# Antibody Variants Against a DUF2442 Domain Protein

The surface covered by this antibody lay on a DUF2442 domain-containing protein from Bacillota. It combined helices, strands and loops, with hydrophobic side chains interspersed among polar and acidic ones.

Target sequence: MQDYFPVVVQVIPLDNYHVQVFFDNGKIVEYDASSLLQGEVFKPLQDIQVFKDTCTVLNDTLAWDISGDRSLSECIDLDPFMLYELESINHLIA

Starting antibody Fv: VH: QITLKESGPTLVKPTQTLTLTCTFSGFSLERHGTLVSWIRQPPGKALEWLALIWWHDDNENNPSLKSRLTVTKDTSKNQVVLTMTNMDPVDTATYYCARGHGLSAPQYWGQGTLVTVSS VL: DIQMTQSPSSLSTSVGDRVTITCRASQGVGAFLAWYQQKPGKAPKLLIYEASKLLSGVASRFSGSGSGTDFTFTISSLQPEDVATYFCQQYYDYPLTFGQGTKLEIK

Predicted structure:
């Protein structure tokens, strides 16, 4: 059993508020971000163009580069361990 | 593999200060977004969130307990320490530490330690 | 503070039955709602996050739904190993708060 520490190396935002997430070990997952948009700090992402334009990799994980004034809101990045547990979509991508 | 374990006294007298240590492995509290929370559960009652500490040294305390709680960390030892002053029998509970990350539900919990406060 | 109210507080039913537990938040929490299972002497186990997303390795008979203030947790066909106390938790705003729990038993 390997102790793998998830590292996101690429993200591709999609028009349905999903994000394809690429890990450094080759695993690819698709995260449905639409539920996040109900959070106050995430409201700017309800504009699909903002969602796509601000989506990036920060500190080795999926993030959106959106300013915030609170400690919790400054963590507009997602838990790479939770993302890594999503079902792989490698078989769907050629 | 992520693990957390709580350690400290199991019996405390009223008015004493409780100090609990969370020792963890499999992650670093220096990694952006990472936090460790303290949560307690009185026997047969609901879970109560106490406090947390972020990777960048900020912390949040439950306002109902704010003056009684101090949370510190030693990232080189993978430890987070909870200090709670003026213990009372109503503070008898199982105390847990848990790893979180930003806006997410904690998935990784320690086994908990029961702290009894009695004369 | 956001208060979380669960219903029912206890439930006794038969293996194979559908179980429904509800959770209401005192103000909107979006989808930032989790469900936990806790067995005696054990730490809570996260089953569902973001109201409806099943954690990897969690049985498919568990599901969650809802957003805003009203949330539902369902076990589609109760199994003997599902005897436990179930809690909702909001993680929309501090302080983080939990429901009082629903104790699930088998007749």
């Amino acid at each position: 059993m390997q102790d793998y520490f998830p590292v996101v190396v690429q993200v591709i935002p999609l028009d349905n508020y999903h994000v394809q997430v690429f890990f450094d070990n080759g695993k690819i997952v698709e995260y449905d971000a639409s539920s996040l948009l109900q959070g106050e700090v995430f409201k700017p992402l309800q504009d699909i163009q903002v969602f796509k334009d601000t989506c990036t990799v920060l500190n080795d994980t999926l993030a959106w580069d959106i300013s915030g004034d609170r400690s919790l809101s400054e963590c507009i990045d997602l838990d790479p361990f939770m993302l890594y547990e999503l079902e792989s979509i490698n078989h769907l991508i050629a | 593999q992520i693990t957390l374990k709580e350690s400290g006294p199991t019996l405390v007298k009223p008015t004493q200060t409780l100090t609990l240590t969370c020792t963890f492995s499999g992650f670093s509290l220096e990694r952006h977004g990472t936090l460790v929370s303290w949560i307690r559960q009185p026997p047969g009652k609901a879970l109560e969130w106490l406090a947390l500490i972020w990777w960048h040294d900020d912390n949040e305390n439950n306002p109902s307990l704010k003056s009684r709680l101090t949370v510190t960390k030693d990232t080189s030892k993978n430890q987070v320490v909870l200090t709670m002053t003026n213990m009372d029998p109503v503070d008898t509970a199982t105390y847990y530490c848990a790893r979180g990350h930003g806006l997410s539900a904690p998935q990784y919990w320690g086994q908990g330690t029961l702290v009894t406060v009695s004369s | 503070d956001i208060q979380m109210t669960q219903s029912p507080s206890s439930l006794s039913t038969s293996v194979g039955d559908r179980v429904t537990i509800t959770c209401r938040a005192s103000q909107g929490v979006g989808a930032f709602l989790a469900w936990y299972q806790q067995k005696p002497g054990k730490a809570p186990k996260l089953l569902i996050y973001e109201a409806s997303k099943l954690l990897s390795g969690v049985a498919s008979r568990f599901s969650g739904s809802g957003s805003g203030t009203d949330f539902t947790f369902t076990i589609s066909s109760l199994q003997p190993e599902d005897v436990a106390t179930y809690f909702c938790q909001q993680y929309y705003d501090y302080p983080l708060t939990f429901g009082q729990g629903t104790k699930l038993e088998i007749k």

Numbering is sequential along each chain and follows no antibody convention. All structures, and all judgments of whether a change helped, harmed or preserved binding, were computed rather than measured. Each mutant was built on and compared with the baseline, the best design up to that point.

## 1. Heavy-chain leucine 103 to tyrosine

Leu103, in CDR-H3, rested against target Phe42. The mutant was predicted to bind better and became the baseline. Tyr103 kept that contact and also reached target Val41, suggesting that the larger ring covered this hydrophobic patch more fully. A backbone hydrogen bond from light-chain Ala31 to target Gln38 was lost.

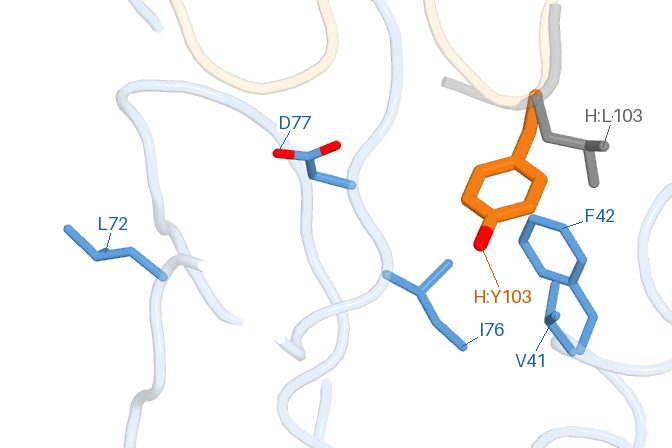
Heavy-chain leucine 103 to tyrosine near target Val41, Phe42 and Ile76, with the old side chain gray, the new one orange and target residues blue. In every panel, a dashed line is a polar contact in that particular model; the text goes by what most predictions agree on, which may be fewer bonds.

## 2. Heavy-chain glutamate 60 to tyrosine

Glu60, in CDR-H2, made no lasting contact with the target. The mutant underperformed in silico and was set aside. Tyrosine found no stable partner either, and light-chain Glu50 lost its packing against target Tyr31. The contacts offered no clear explanation.

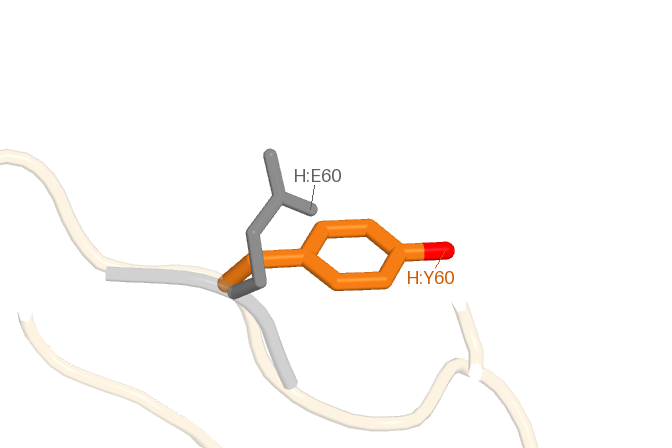
Heavy-chain glutamate 60 to tyrosine, with no target residue close enough to draw.

## 3. Heavy-chain serine 104 to asparagine and light-chain phenylalanine 32 to alanine

Ser104, in CDR-H3, grazed target Asp79 and Met82, while Phe32, in CDR-L1, lay against target Leu36, Gly39 and Phe42. The pair came out far behind in the prediction and was dropped. The antibody could not be placed reliably on the target. Removing the aromatic ring was a plausible cause, although the asparagine may have contributed.

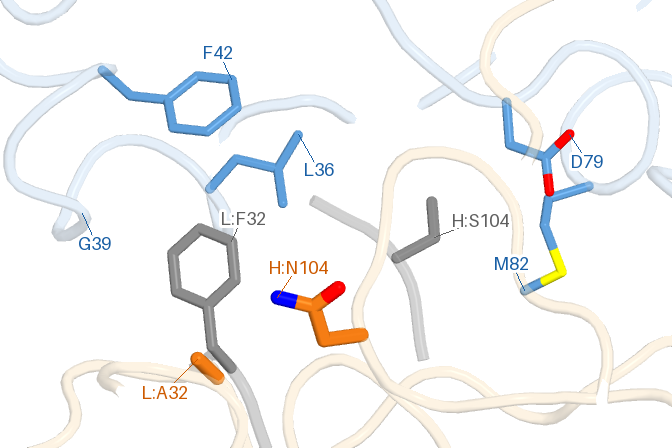
Light-chain phenylalanine 32 to alanine and heavy-chain serine 104 to asparagine, overlaid on the baseline pose near target Leu36, Gly39, Phe42, Asp79 and Met82.

## 4. Heavy-chain histidine 101 to arginine and light-chain tyrosine 49 to isoleucine

His101, in CDR-H3, lay along target Asp77, Leu78 and Asp79, and the framework residue Tyr49 touched target Met82. These changes were predicted to impair binding severely, so the baseline stood. No dependable binding geometry emerged, and neither change could be singled out as the cause.

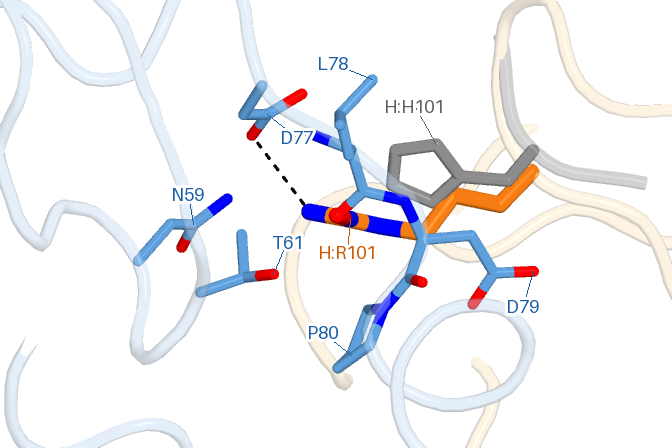
Heavy-chain histidine 101 to arginine near target Asp77, Leu78, Asp79 and Pro80.

## 5. Light-chain leucine 55 to arginine

Leu55, in CDR-L2, only brushed target Met82. The mutant outperformed the baseline in silico and replaced it. Arg55 formed a salt bridge with target Glu85, and heavy-chain Arg31 gained a hydrogen bond to the backbone of target Asp60. A long, positive side chain probably suited the acidic neighbor better than leucine had.

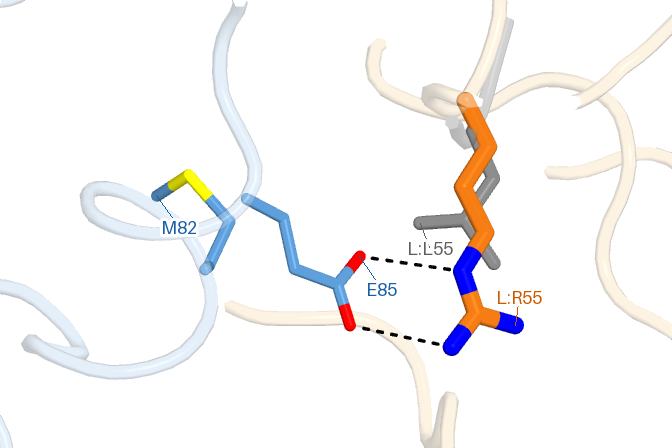
Light-chain leucine 55 to arginine beside target Met82 and Glu85.

## 6. Light-chain phenylalanine 32 to valine

The Phe32 ring covered target Leu36, Gly39 and Phe42. With valine, the antibody was predicted to bind far worse, and phenylalanine stayed. Val32 held no persistent contact, and heavy-chain Tyr103 lost its packing against target Phe42. Valine was apparently too short to reach a patch that the two rings had shared.

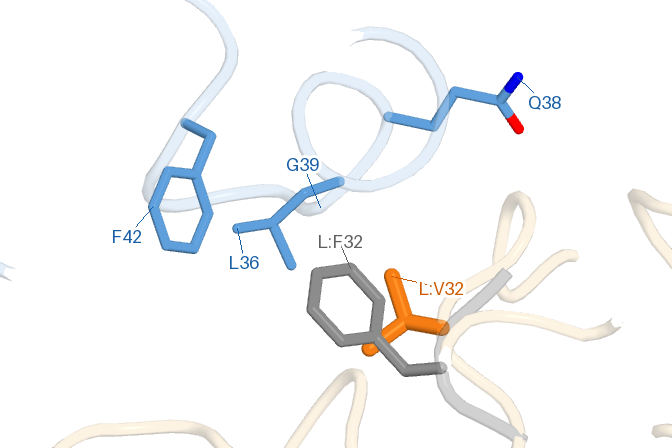
Light-chain phenylalanine 32 to valine near target Leu36, Gly39 and Phe42.

## 7. Heavy-chain histidine 101 to alanine

His101 contacted target Asp77, Leu78 and Asp79. The alanine mutant scored below the baseline in the prediction and was discarded. Ala101 retained only the contact with Asp79, and heavy-chain His32 lost its hydrogen bond to the backbone of target Leu72. A methyl group probably left this site underfilled.

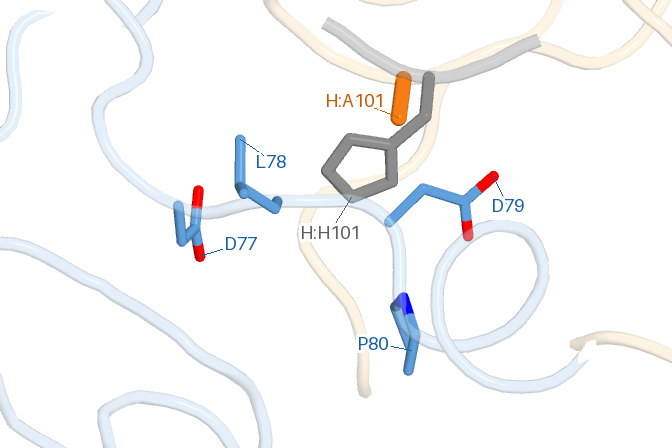
Heavy-chain histidine 101 to alanine beside target Asp77, Leu78 and Asp79.

## 8. Heavy-chain arginine 99 to lysine and light-chain glycine 30 to serine

Arg99, in CDR-H3, formed a salt bridge with target Asp79 and leaned on target Phe81. Gly30, in CDR-L1, skimmed target Gln38. The mutant came out behind in the prediction, and neither change was kept. Lys99 preserved arginine's interactions, and Ser30 packed against Gln38 and hydrogen-bonded to its backbone, but light-chain Glu50 lost its packing against target Tyr31. These mixed effects did not clearly account for the result.

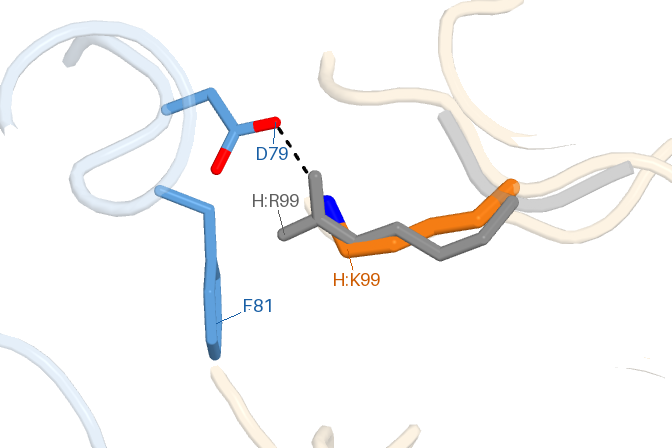
Heavy-chain arginine 99 to lysine beside target Asp79 and Phe81.

## 9. Heavy-chain histidine 101 to tyrosine

The His101 ring spanned target Asp77 through Asp79. Tyrosine was predicted to impair binding and was not adopted. It kept those contacts and added target Pro80, but heavy-chain Tyr103 no longer packed against target Phe42. Since alanine had also fallen behind, the position seemed to favor histidine's size and polarity, with a larger ring perhaps displacing the loop.

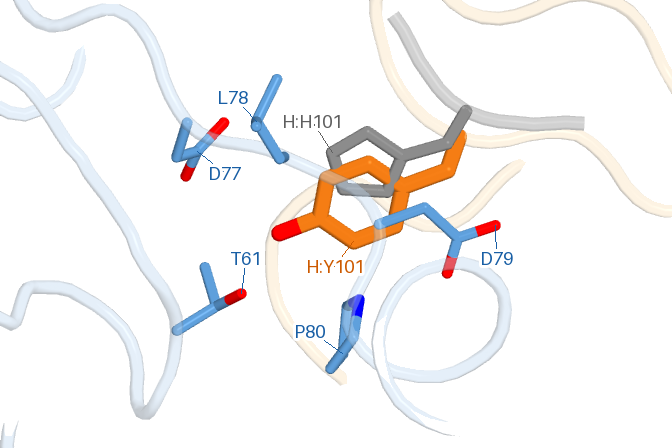
Heavy-chain histidine 101 to tyrosine near target Asp77, Leu78, Asp79 and Pro80.

## 10. Light-chain phenylalanine 32 to leucine

Phe32 sat against target Leu36, Gly39 and Phe42. The mutant underperformed by a wide margin in silico, leaving the baseline unchanged. Leu32 made only glancing contact with Leu36 and Gly39 and missed Phe42. Taken with valine, this suggested that hydrophobicity alone was insufficient and that the patch called for a broad, flat ring.

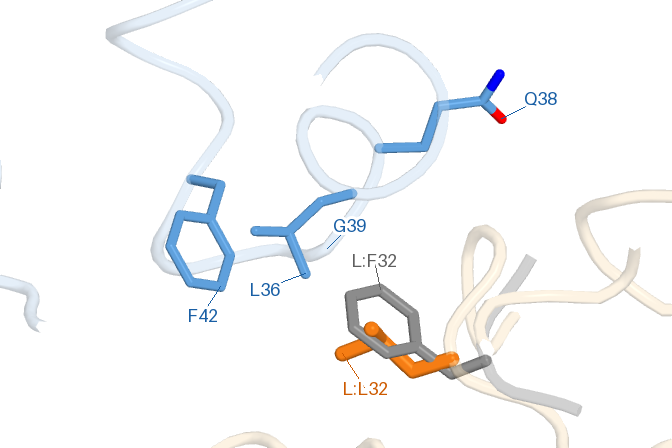
Light-chain phenylalanine 32 to leucine near target Leu36, Gly39 and Phe42.

## 11. Heavy-chain proline 106 to leucine and glutamine 107 to asparagine

Within CDR-H3, Pro106 had no regular target partner, and Gln107 lightly touched target Asp79, Phe81, Met82 and Glu85. The pair came out ahead in the prediction and was carried forward. Leu106 still had no partner, while Asn107 hydrogen-bonded to Asp79. The shorter amide may have been better placed, or removing proline may have relaxed the loop; the two effects were not separated.

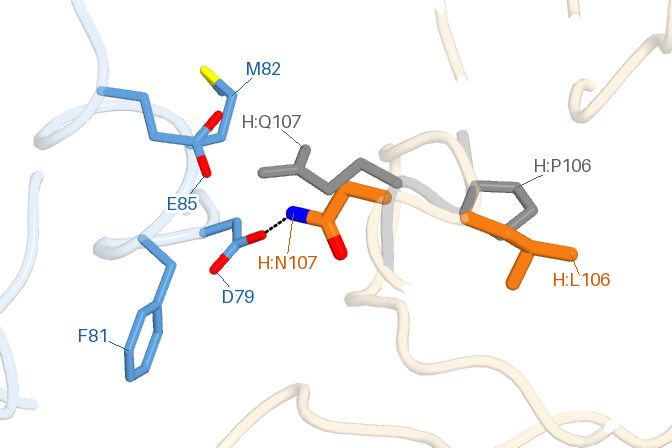
Heavy-chain proline 106 to leucine and glutamine 107 to asparagine near target Asp79, Phe81, Met82 and Glu85.

## 12. Heavy-chain histidine 32 to tryptophan

His32, in CDR-H1, packed against target Asn59 and Asp77 and hydrogen-bonded to both, as well as to the backbone of target Leu72. The mutant was predicted to bind far worse and was dropped. Trp32 touched the same residues but formed none of those bonds. Their loss probably outweighed shifts elsewhere, which included a new hydrogen bond from heavy-chain His101 to target Asp77.

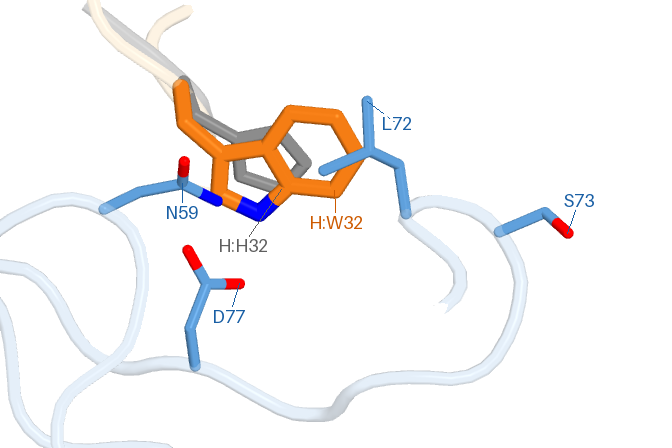
Heavy-chain histidine 32 to tryptophan among target Asn59, Leu72, Ser73 and Asp77.

## 13. Heavy-chain histidine 56 to asparagine and glycine 102 to threonine

His56, in CDR-H2, lacked any stable target contact, and Gly102, in CDR-H3, grazed target Asp77. Together the changes were predicted to improve binding, and both entered the baseline. Neither new residue added a contact, but heavy-chain Tyr103 now reached target Ile76. Threonine may have stiffened the loop, although the gain could not be assigned to either change.

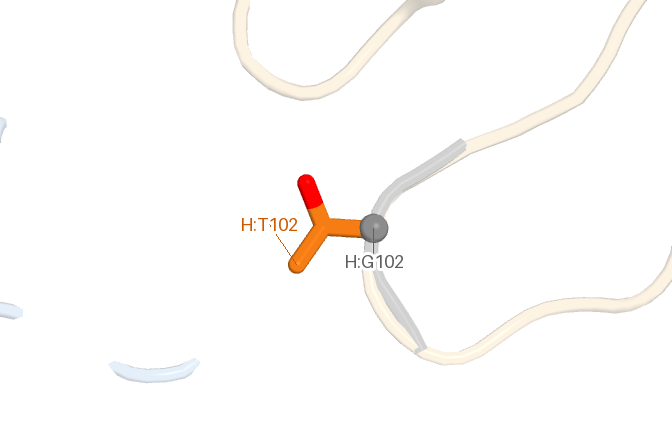
Heavy-chain glycine 102 to threonine, with no target residue close enough to draw.

## 14. Heavy-chain tyrosine 103 to leucine and light-chain arginine 55 to leucine

Tyr103 covered target Val41, Phe42 and Ile76, and Arg55 paired with target Glu85. With both starting leucines restored, the mutant scored far below the baseline in silico and was rejected. Leu103 kept only Phe42, and Leu55 merely brushed target Met82 and Glu85. The lost packing and salt bridge probably both mattered, in keeping with mutants 1 and 5.

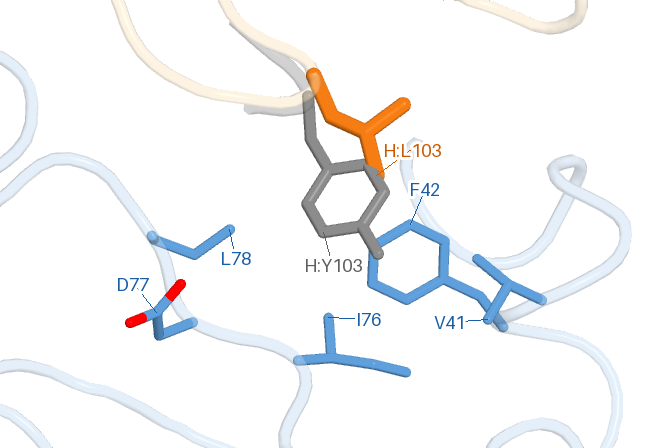
Heavy-chain tyrosine 103 to leucine near target Val41, Phe42 and Ile76.

## 15. Heavy-chain serine 104 to leucine and light-chain lysine 53 to asparagine

Ser104 lightly touched target Asp79 and Met82, while Lys53, in CDR-L2, hydrogen-bonded to the backbone of target Asp32. The prediction put this mutant far behind, and the baseline stood. Leu104 packed against Asp79 and Met82, and Asn53 bonded to target Ser35 instead of Asp32. Light-chain Ala31, Phe32 and Glu50 lost their packing against target Ser35, Leu36 and Tyr31, respectively. Either change might have unseated the light chain.

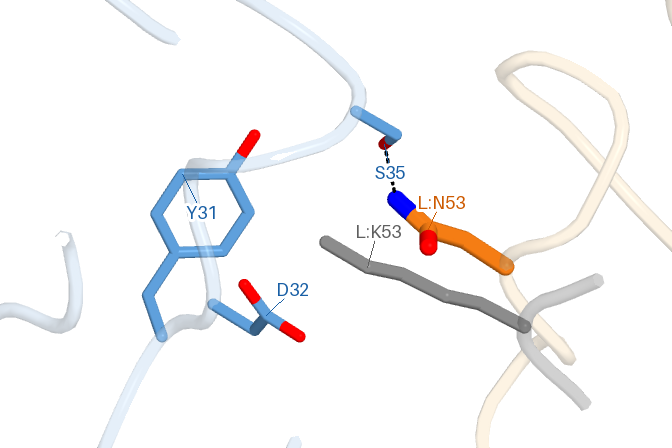
Light-chain lysine 53 to asparagine near target Tyr31, Asp32 and Ser35.

## 16. Light-chain arginine 55 to lysine

Arg55 formed a salt bridge with target Glu85. The mutant was predicted to bind about equally well, and arginine was retained. Lys55 made the same bridge, suggesting that a positive charge on a long side chain mattered more than the group carrying it.

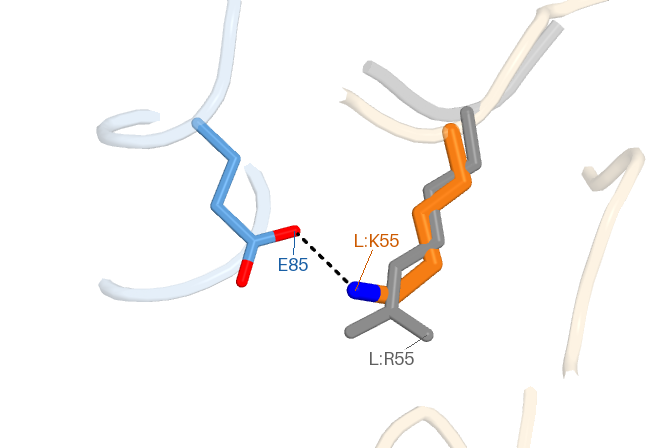
Light-chain arginine 55 to lysine beside target Glu85.

## 17. Heavy-chain arginine 99 to valine

Arg99 paired with target Asp79 and rested against target Phe81. The mutant underperformed in silico and was not kept. Val99 lost both interactions, presumably because it lacked charge and reach. New contacts elsewhere, such as light-chain Glu50 against target Leu36, apparently did not compensate.

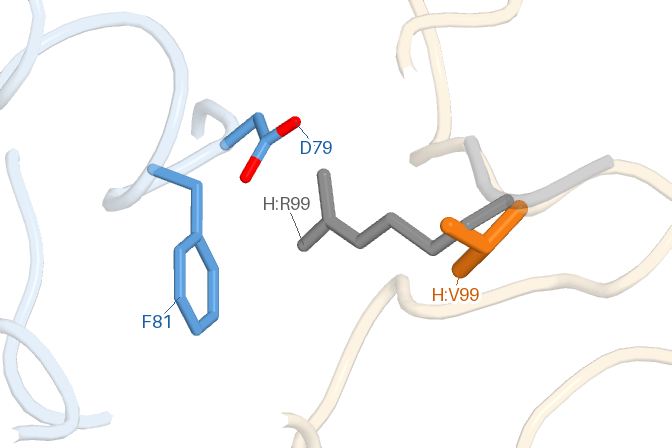
Heavy-chain arginine 99 to valine near target Asp79 and Phe81.

## The best design and what the target favored

Mutant 13 was the best design overall, with a confidently modelled interface, and was predicted to bind far better than the starting antibody. It carried heavy-chain Asn56, Thr102, Tyr103, Leu106 and Asn107, together with light-chain Arg55.

Final antibody Fv: VH: QITLKESGPTLVKPTQTLTLTCTFSGFSLERHGTLVSWIRQPPGKALEWLALIWWNDDNENNPSLKSRLTVTKDTSKNQVVLTMTNMDPVDTATYYCARGHTYSALNYWGQGTLVTVSS VL: DIQMTQSPSSLSTSVGDRVTITCRASQGVGAFLAWYQQKPGKAPKLLIYEASKLRSGVASRFSGSGSGTDFTFTISSLQPEDVATYFCQQYYDYPLTFGQGTKLEIK

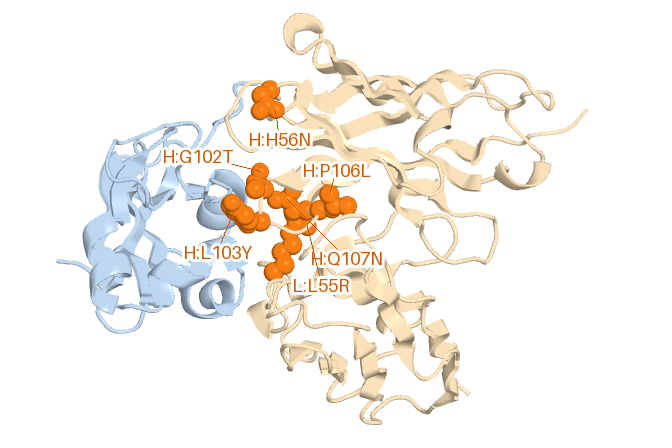
The final complex, with the target pale blue, the antibody pale orange and side chains that differ from the start as orange spheres.

The predictions favored aromatic rings at light-chain 32 and heavy-chain 103, covering the hydrophobic patch around target Phe42. At the acidic sites they favored charged or polar partners: arginine or lysine at light-chain 55 for target Glu85, and heavy-chain Arg99 for target Asp79. Heavy-chain Asn107 also bonded to Asp79, but was tested only alongside another change. Near target Asp77, histidine was preferred at heavy-chain 32, apparently for its hydrogen bonds, and at heavy-chain 101, apparently for its fit.

The changes to avoid, by the same predictions, were replacing either aromatic ring with an aliphatic side chain, removing either salt bridge, enlarging either histidine, or trimming heavy-chain His101. Heavy-chain Ser104 also warranted caution, since both mutants that altered it fell far behind, although each carried a second change.